# Side-chain swaps in a minibinder against a CoA-binding domain-containing protein

An arginine on a target loop, ringed by the binder's acidic side chains, marks this site on a CoA-binding domain-containing protein from Cutaneotrichosporon. The binder has 65 residues and meets the site with two helices. All structures and outcomes here are computed, and none has been checked by experiment.

Target sequence, possibly one domain of the protein: MFTEIPPHAEHFMSAPRFAVVGRVLEDDSRFDYKVLEWYTDRKLPVTGVRAPRDGYDNKKGVLGQKVVDDVVSLPDLANTSISVILHPALGIKMMHTLFPEPRRPEAEPHALWFQPGAESDEIWEFVKARGITDKVVLGDHACILVSGDDARKAPKAAL

Starting binder: SVEEDVREFEEDLHLFLSIQAYKFRLVARTGDREAVAAFLREFRYELRRFLRGERARLLAAAARR

Predicted complex (target, then binder):
Amino acid sequence: MFTEIPPHAEHFMSAPRFAVVGRVLEDDSRFDYKVLEWYTDRKLPVTGVRAPRDGYDNKKGVLGQKVVDDVVSLPDLANTSISVILHPALGIKMMHTLFPEPRRPEAEPHALWFQPGAESDEIWEFVKARGITDKVVLGDHACILVSGDDARKAPKAAL
Amino acid sequence: SVEEDVREFEEDLHLFLSIQAYKFRLVARTGDREAVAAFLREFRYELRRFLRGERARLLAAAARR
């Protein structure tokens, strides 16, 4: 059964590479882990992003995936779509980092998908002001675990 | 600091609850009473796991103070 896919989710899933930004990543009771697992289970190239803190060892990775400290450390950001599982107070800072003024389109991520809870009016206004609406899945509280396969056009996952 | 720990707990709880609210919205739209009951059982289980993880992180943070 097809679920309605959110606007721009097909563009998001068209990237050759992906990233998951979260605070923890390695706790399997948390959504950031579940999203990283979603990519891993589908063998989609994915990198974790998790800010440094005591007790984290990003060099060990998570779920067999590399983990970097910051979105600017992602390899090939321009060909990477980013799943965002951050509180909006952190997400807005990330957006200012990724989309400085003036814009540098060749150095921007391919797309972003703000998962439920990561959206805010401030982020929505930022996206409009920077003219990047076409790069962003935002609004309607859309979840990649629900709509991601339909956005990928992945008929084999239906088995 | 204590204030950082509280802020992070609140931020993590916000994301957890937002995901649960999203899942509930999907289930509630079906009108299926048994699906809603199943969601509530799973929510209770996931909440307990979330709190167990938060406890571990908060105790580790307290030990570093």

That arginine is target Arg23. Every swap is made in the binder, and each variant is built from and compared with the best design so far, initially the starting one.

## Val6 to Leu and Leu58 to Met

Val6 in the first helix and Leu58 in the second make no steady contact with the target. What do Leu and Met do in their places?

The pair is predicted to be tolerated. Neither new residue reaches the target, which probably explains the lack of change.

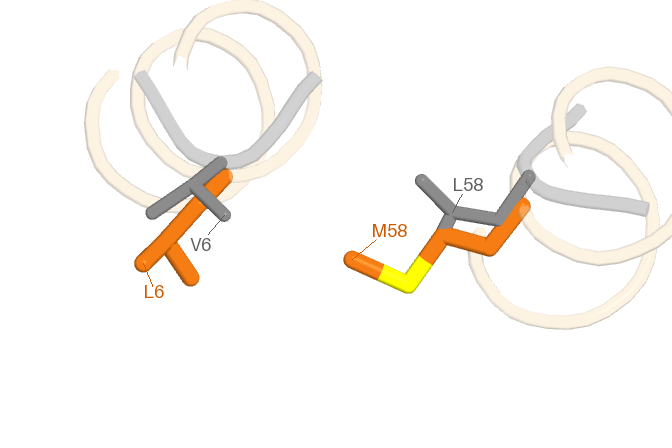
Val6 to Leu and Leu58 to Met, with old side chains gray and new ones orange; target residues, blue elsewhere, are too distant to appear. In every panel, a dashed line is a polar contact in that particular model; the description keeps to bonds found in a majority of the models.

## Glu8 to Gln and Glu54 to Ala

Glu8 forms salt bridges with target Arg23 and Arg53, and Glu54 with target Arg30. What happens when both become neutral?

Predicted affinity is lower. The binder shifts, Gln8 hydrogen-bonds to Arg30, Ala54 makes no lasting contact, and binder Asp12 loses its bridge to Arg23. Weaker charge pairing is the likely cause, though neither swap can be blamed alone.

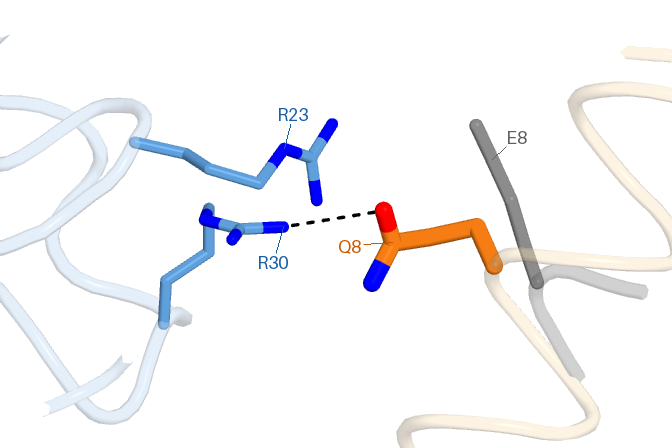
Glu8 to Gln near target Arg23 and Arg30, with the old binder laid onto the new pose.

## Gln20 to Ser

Gln20, in the first helix, has no stable partner on the target. Does a shorter polar residue matter?

By the model, binding is about as likely as before. Ser20 is also out of contact, and the swap is not kept.

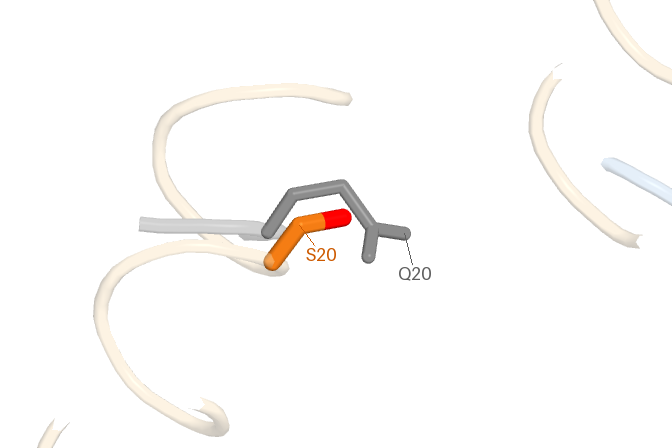
Gln20 to Ser, with no target residue near enough to draw.

## Asp12 to Thr and Arg49 to Gln

Asp12 pairs with target Arg23 and Arg30, while Arg49 bridges to target Asp28 and rests against Ser29. Can uncharged polar residues stand in?

The swaps are predicted to be severely damaging. The binder can no longer be placed reliably, so its new contacts are unknown. Lost salt bridges at either position could be responsible.

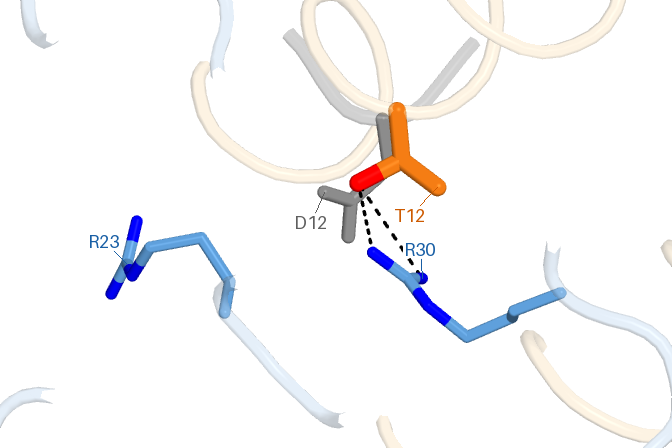
Asp12 to Thr beside target Arg23 and Arg30.

## Val6 to Leu

Val6 lies outside the interface. What does the larger Leu do by itself?

Predicted affinity is essentially unchanged. Leu6 stays clear of the target, and a little extra packing by binder Asp12 and Leu15 brings no evident benefit.

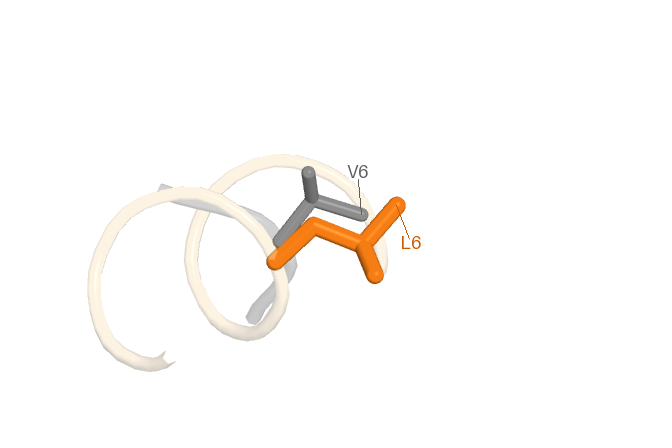
Val6 to Leu, with no target residue in drawing range.

## Asp12 to Lys and Tyr22 to Val

Asp12 bridges target Arg23 and Arg30, and Tyr22 lies across target Pro116, His141, Ala142, Cys143 and Val146. What follows from reversing the charge and replacing the ring?

This variant is far less likely to bind, by the model, and has no dependable pose. Lysine may repel the arginines and valine may cover too little surface, but the two effects cannot be separated here.

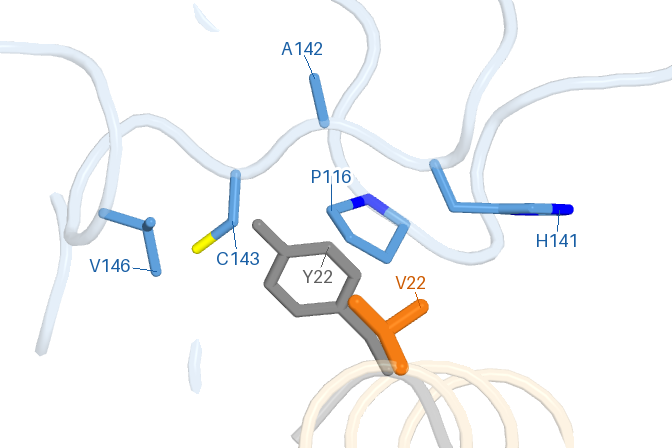
Tyr22 to Val, laid onto the earlier pose, with target Pro116, His141, Ala142, Cys143 and Val146.

## His14 to Trp

His14 rests on target His87 and Gly117 and hydrogen-bonds to the Gly117 backbone. How does a larger ring fare?

Tryptophan is predicted to be tolerated, without a gain. It makes the same contacts, hydrogen bond included, suggesting that either NH-bearing ring can serve.

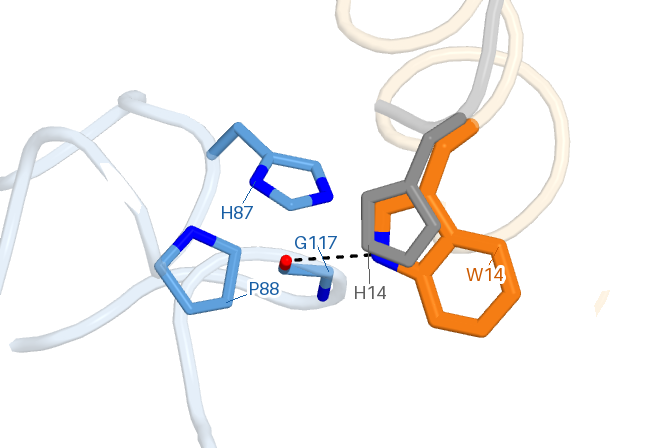
His14 to Trp with target His87, Pro88 and Gly117.

## Glu8 to Lys

Glu8 lies against target Arg23 and pairs with it and Arg53. What does a positive charge do here?

The swap is predicted to be damaging. The binder takes a different pose, with Lys8 near the like charge of target Arg30. Together with the Gln8 variant, this suggests that the arginines favor an acid here.

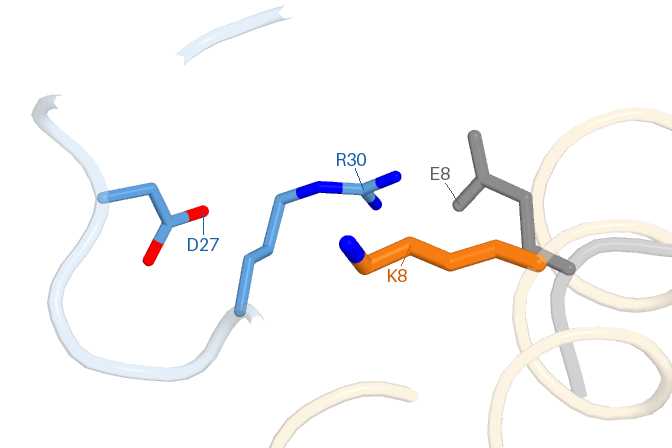
Glu8 to Lys near target Asp27 and Arg30, with the old binder laid onto the new pose.

## Glu11 to Lys

Glu11 forms a salt bridge with target Arg23 and touches target His87. How does lysine compare?

Predicted affinity is far lower, and no trustworthy pose emerges. A plausible reason is that attraction to Arg23 turns into repulsion.

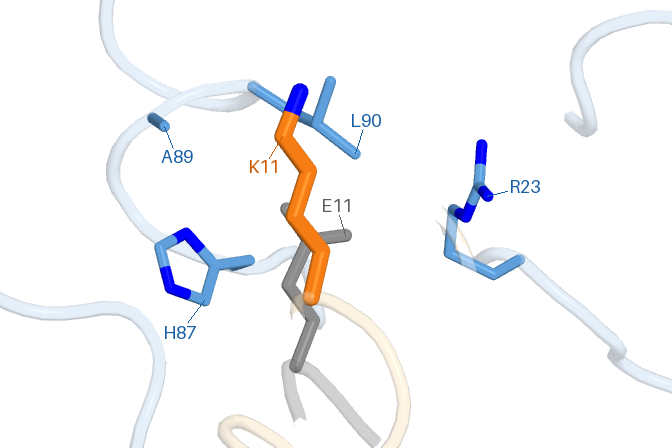
Glu11 to Lys with target Arg23, His87, Ala89 and Leu90.

## Glu11 to Met

What if the same Glu11, partner of target Arg23 and His87, gives way to a flexible nonpolar side chain?

By the model, binding is much less likely. Met11 settles against target His87 and Leu90, but binder positions 11 and 12 both lose their bridges to Arg23. A long nonpolar residue may disturb the surrounding polar network by more than its packing repays.

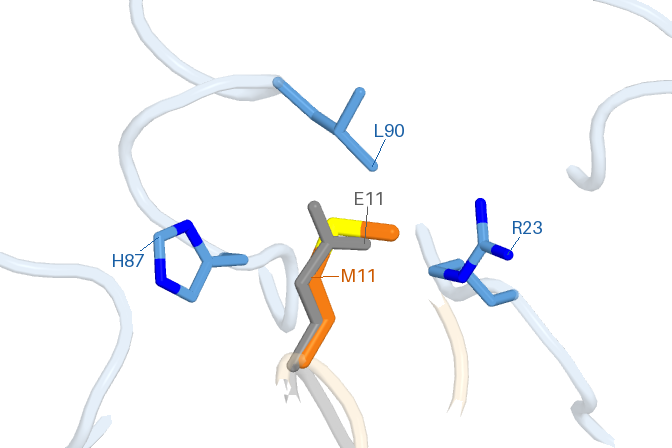
Glu11 to Met with target Arg23, His87 and Leu90.

## Lys23 to Leu and Leu58 to Met

Neither binder Lys23, in the first helix, nor Leu58 touches the target consistently. What comes of swapping both?

The combination is predicted to be advantageous and becomes the best design so far, so both swaps carry forward. Leu23 meets target Phe31, binder Tyr22 gains a hydrogen bond to the target His141 backbone, and Met58 remains out of contact. Leucine against an aromatic ring buries nonpolar surface, a possible explanation, although Leu23 is not tested alone.

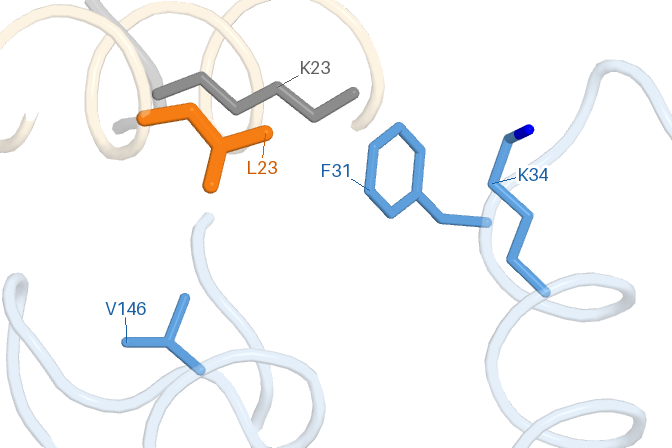
Lys23 to Leu with target Phe31, Lys34 and Val146.

## Arg49 to Phe

Arg49 lies along target Asp28 and Ser29, bonding to the side chain and backbone of Asp28, but also sits near the positive target Lys34. Is an aromatic ring a better or worse fit?

Predicted affinity is lower. Phe49 still touches Asp28 and Ser29 but forms neither the salt bridge nor the hydrogen bond. Those losses apparently outweigh any relief from repulsion.

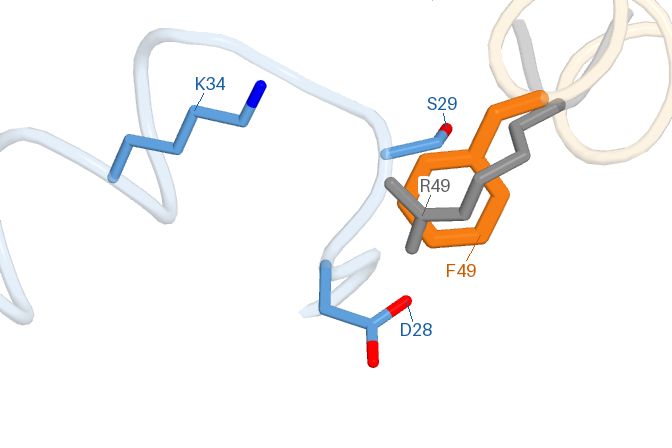
Arg49 to Phe with target Asp28, Ser29 and Lys34.

## Asp12 to Lys

Asp12 nestles against target Arg23 and Arg30 and pairs with both. What does lysine do here as the only swap?

It is predicted to be highly damaging. Lys12 touches target Val24 but lies near target Arg30 and Arg53, and binder Arg57 loses its bridge to target Asp27. A positive charge among arginines probably unsettles the wider network.

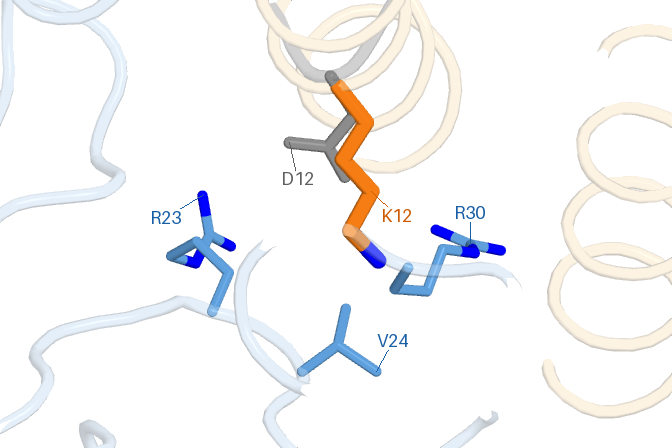
Asp12 to Lys with target Arg23, Val24 and Arg30.

## Glu11 to Asn and Arg64 to Gln

Glu11 engages target Arg23 and His87, while Arg64, near the binder's end, only grazes target Asp54. How do two neutral amides fare?

They are predicted to be tolerated, but are not adopted. Asn11 keeps the His87 contact without the salt bridge, and Gln64 has no steady partner. Unlike in the Met11 variant, binder Asp12 retains its bridge to Arg23. Polarity may therefore matter more than charge at position 11, though the second swap and the changed background blur the comparison.

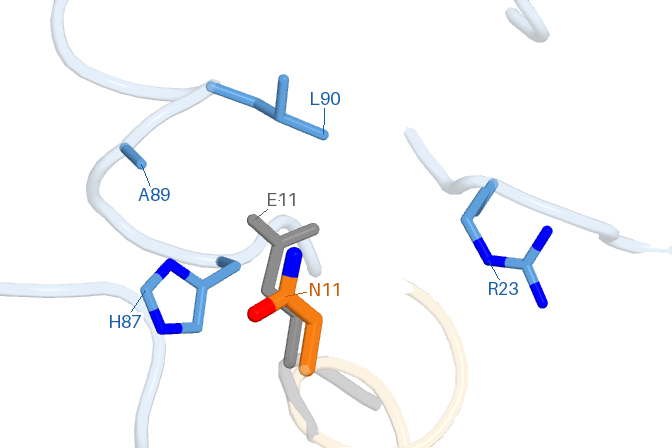
Glu11 to Asn with target Arg23, His87, Ala89 and Leu90.

## Gln20 to Ser alongside Leu23 and Met58

In the best design so far, Gln20 brushes target Phe31. What does serine do in this setting?

Predicted affinity is higher, and the swap is kept. Ser20 makes equally faint contact with Phe31, so the contacts do not explain the gain. The same swap was neutral earlier, so its effect may depend on the surrounding sequence.

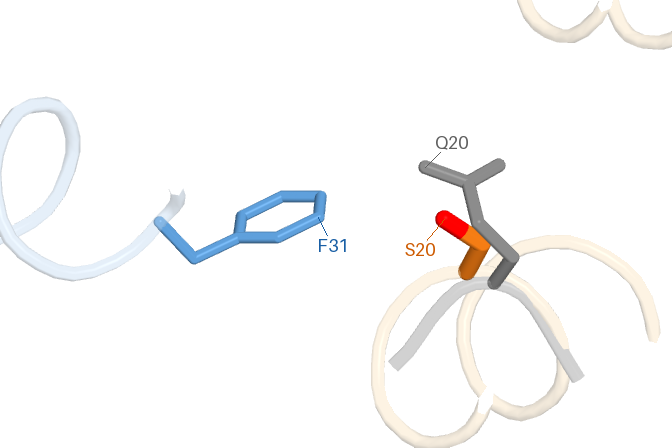
Gln20 to Ser near target Phe31.

## Phe16 to Trp and Arg64 to Lys

Phe16 leans on target Phe31, and Arg64 now rests on target Asp54. What do a larger aromatic and a different base change?

The variant is about equally likely to bind, by the model, and is set aside. Trp16 keeps the Phe31 contact and hydrogen-bonds to the target Ser29 backbone, while Lys64 only skims target Asp54 and Gly55. The effects may be small or may cancel.

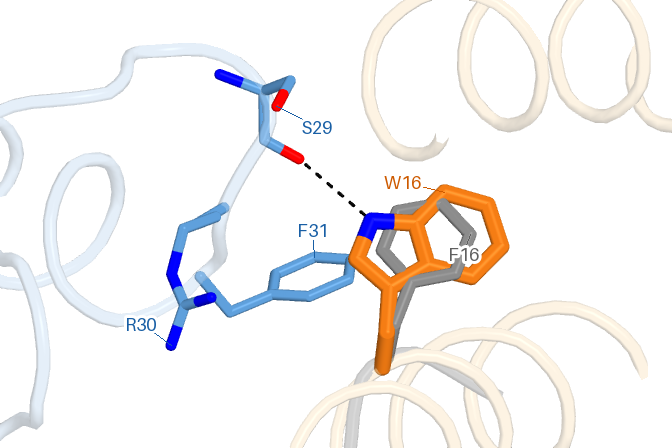
Phe16 to Trp with target Ser29, Arg30 and Phe31.

## Ile19 to Glu

Ile19 sits against target Phe31 and Pro116. What happens when an acid takes this nonpolar spot?

Glutamate is predicted to be tolerated, and Ile19 stays. Glu19 preserves both contacts and adds a hydrogen bond to target Gln115. Its methylene groups probably supply the packing while its tip finds a polar partner.

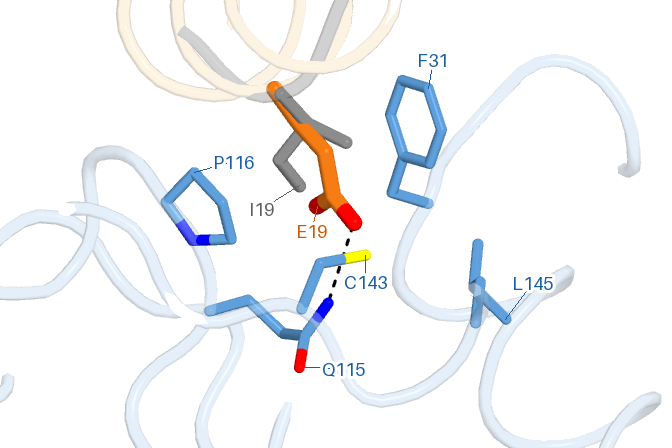
Ile19 to Glu with target Phe31, Gln115, Pro116, Cys143 and Leu145.

## The resulting design and the target's preferences

The overall best design carries Gln20 to Ser, Lys23 to Leu and Leu58 to Met. Its predicted affinity is far higher than that of the start, and its interface is modelled with confidence.

Final binder: SVEEDVREFEEDLHLFLSISAYLFRLVARTGDREAVAAFLREFRYELRRFLRGERARMLAAAARR

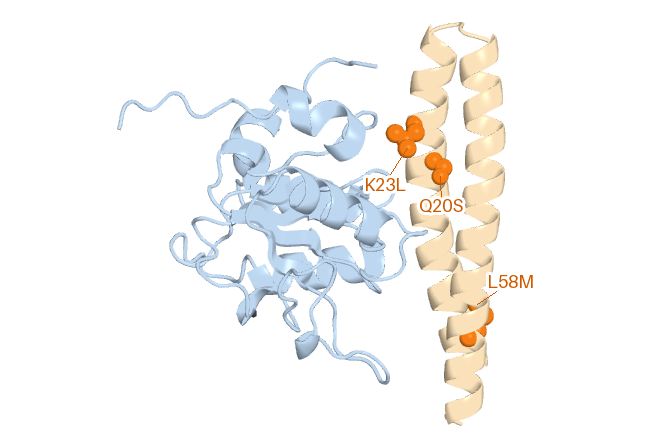
The final complex, target pale blue and binder pale orange, with the side chains changed from the start as orange spheres.

The predictions favor an acidic face toward target Arg23, Arg30 and Arg53. Binder Asp12 and Glu8 have the clearest support, and Glu54 adds a bridge not tested alone. Position 11 suits Glu and appears to accept the small, polar Asn. On the second helix, Arg49 is favored opposite target Asp28, while the unvaried Arg57 pairs with target Asp27.

The rest of the modelled interface is largely packing. Binder Leu15 covers target Ile85 to His87, Tyr22 spreads between target Pro116 and Val146, and Phe16, Ile19 and Leu23 gather around target Phe31. Position 14 takes His or Trp, and position 19 takes Ile or Glu. Ser20 is favored alongside Leu23 and Met58, for no clear structural reason.

The predictions argue against lysine at binder positions 8, 11 or 12, methionine at 11, and trading the polar bonds of Arg49 for aromatic packing alone.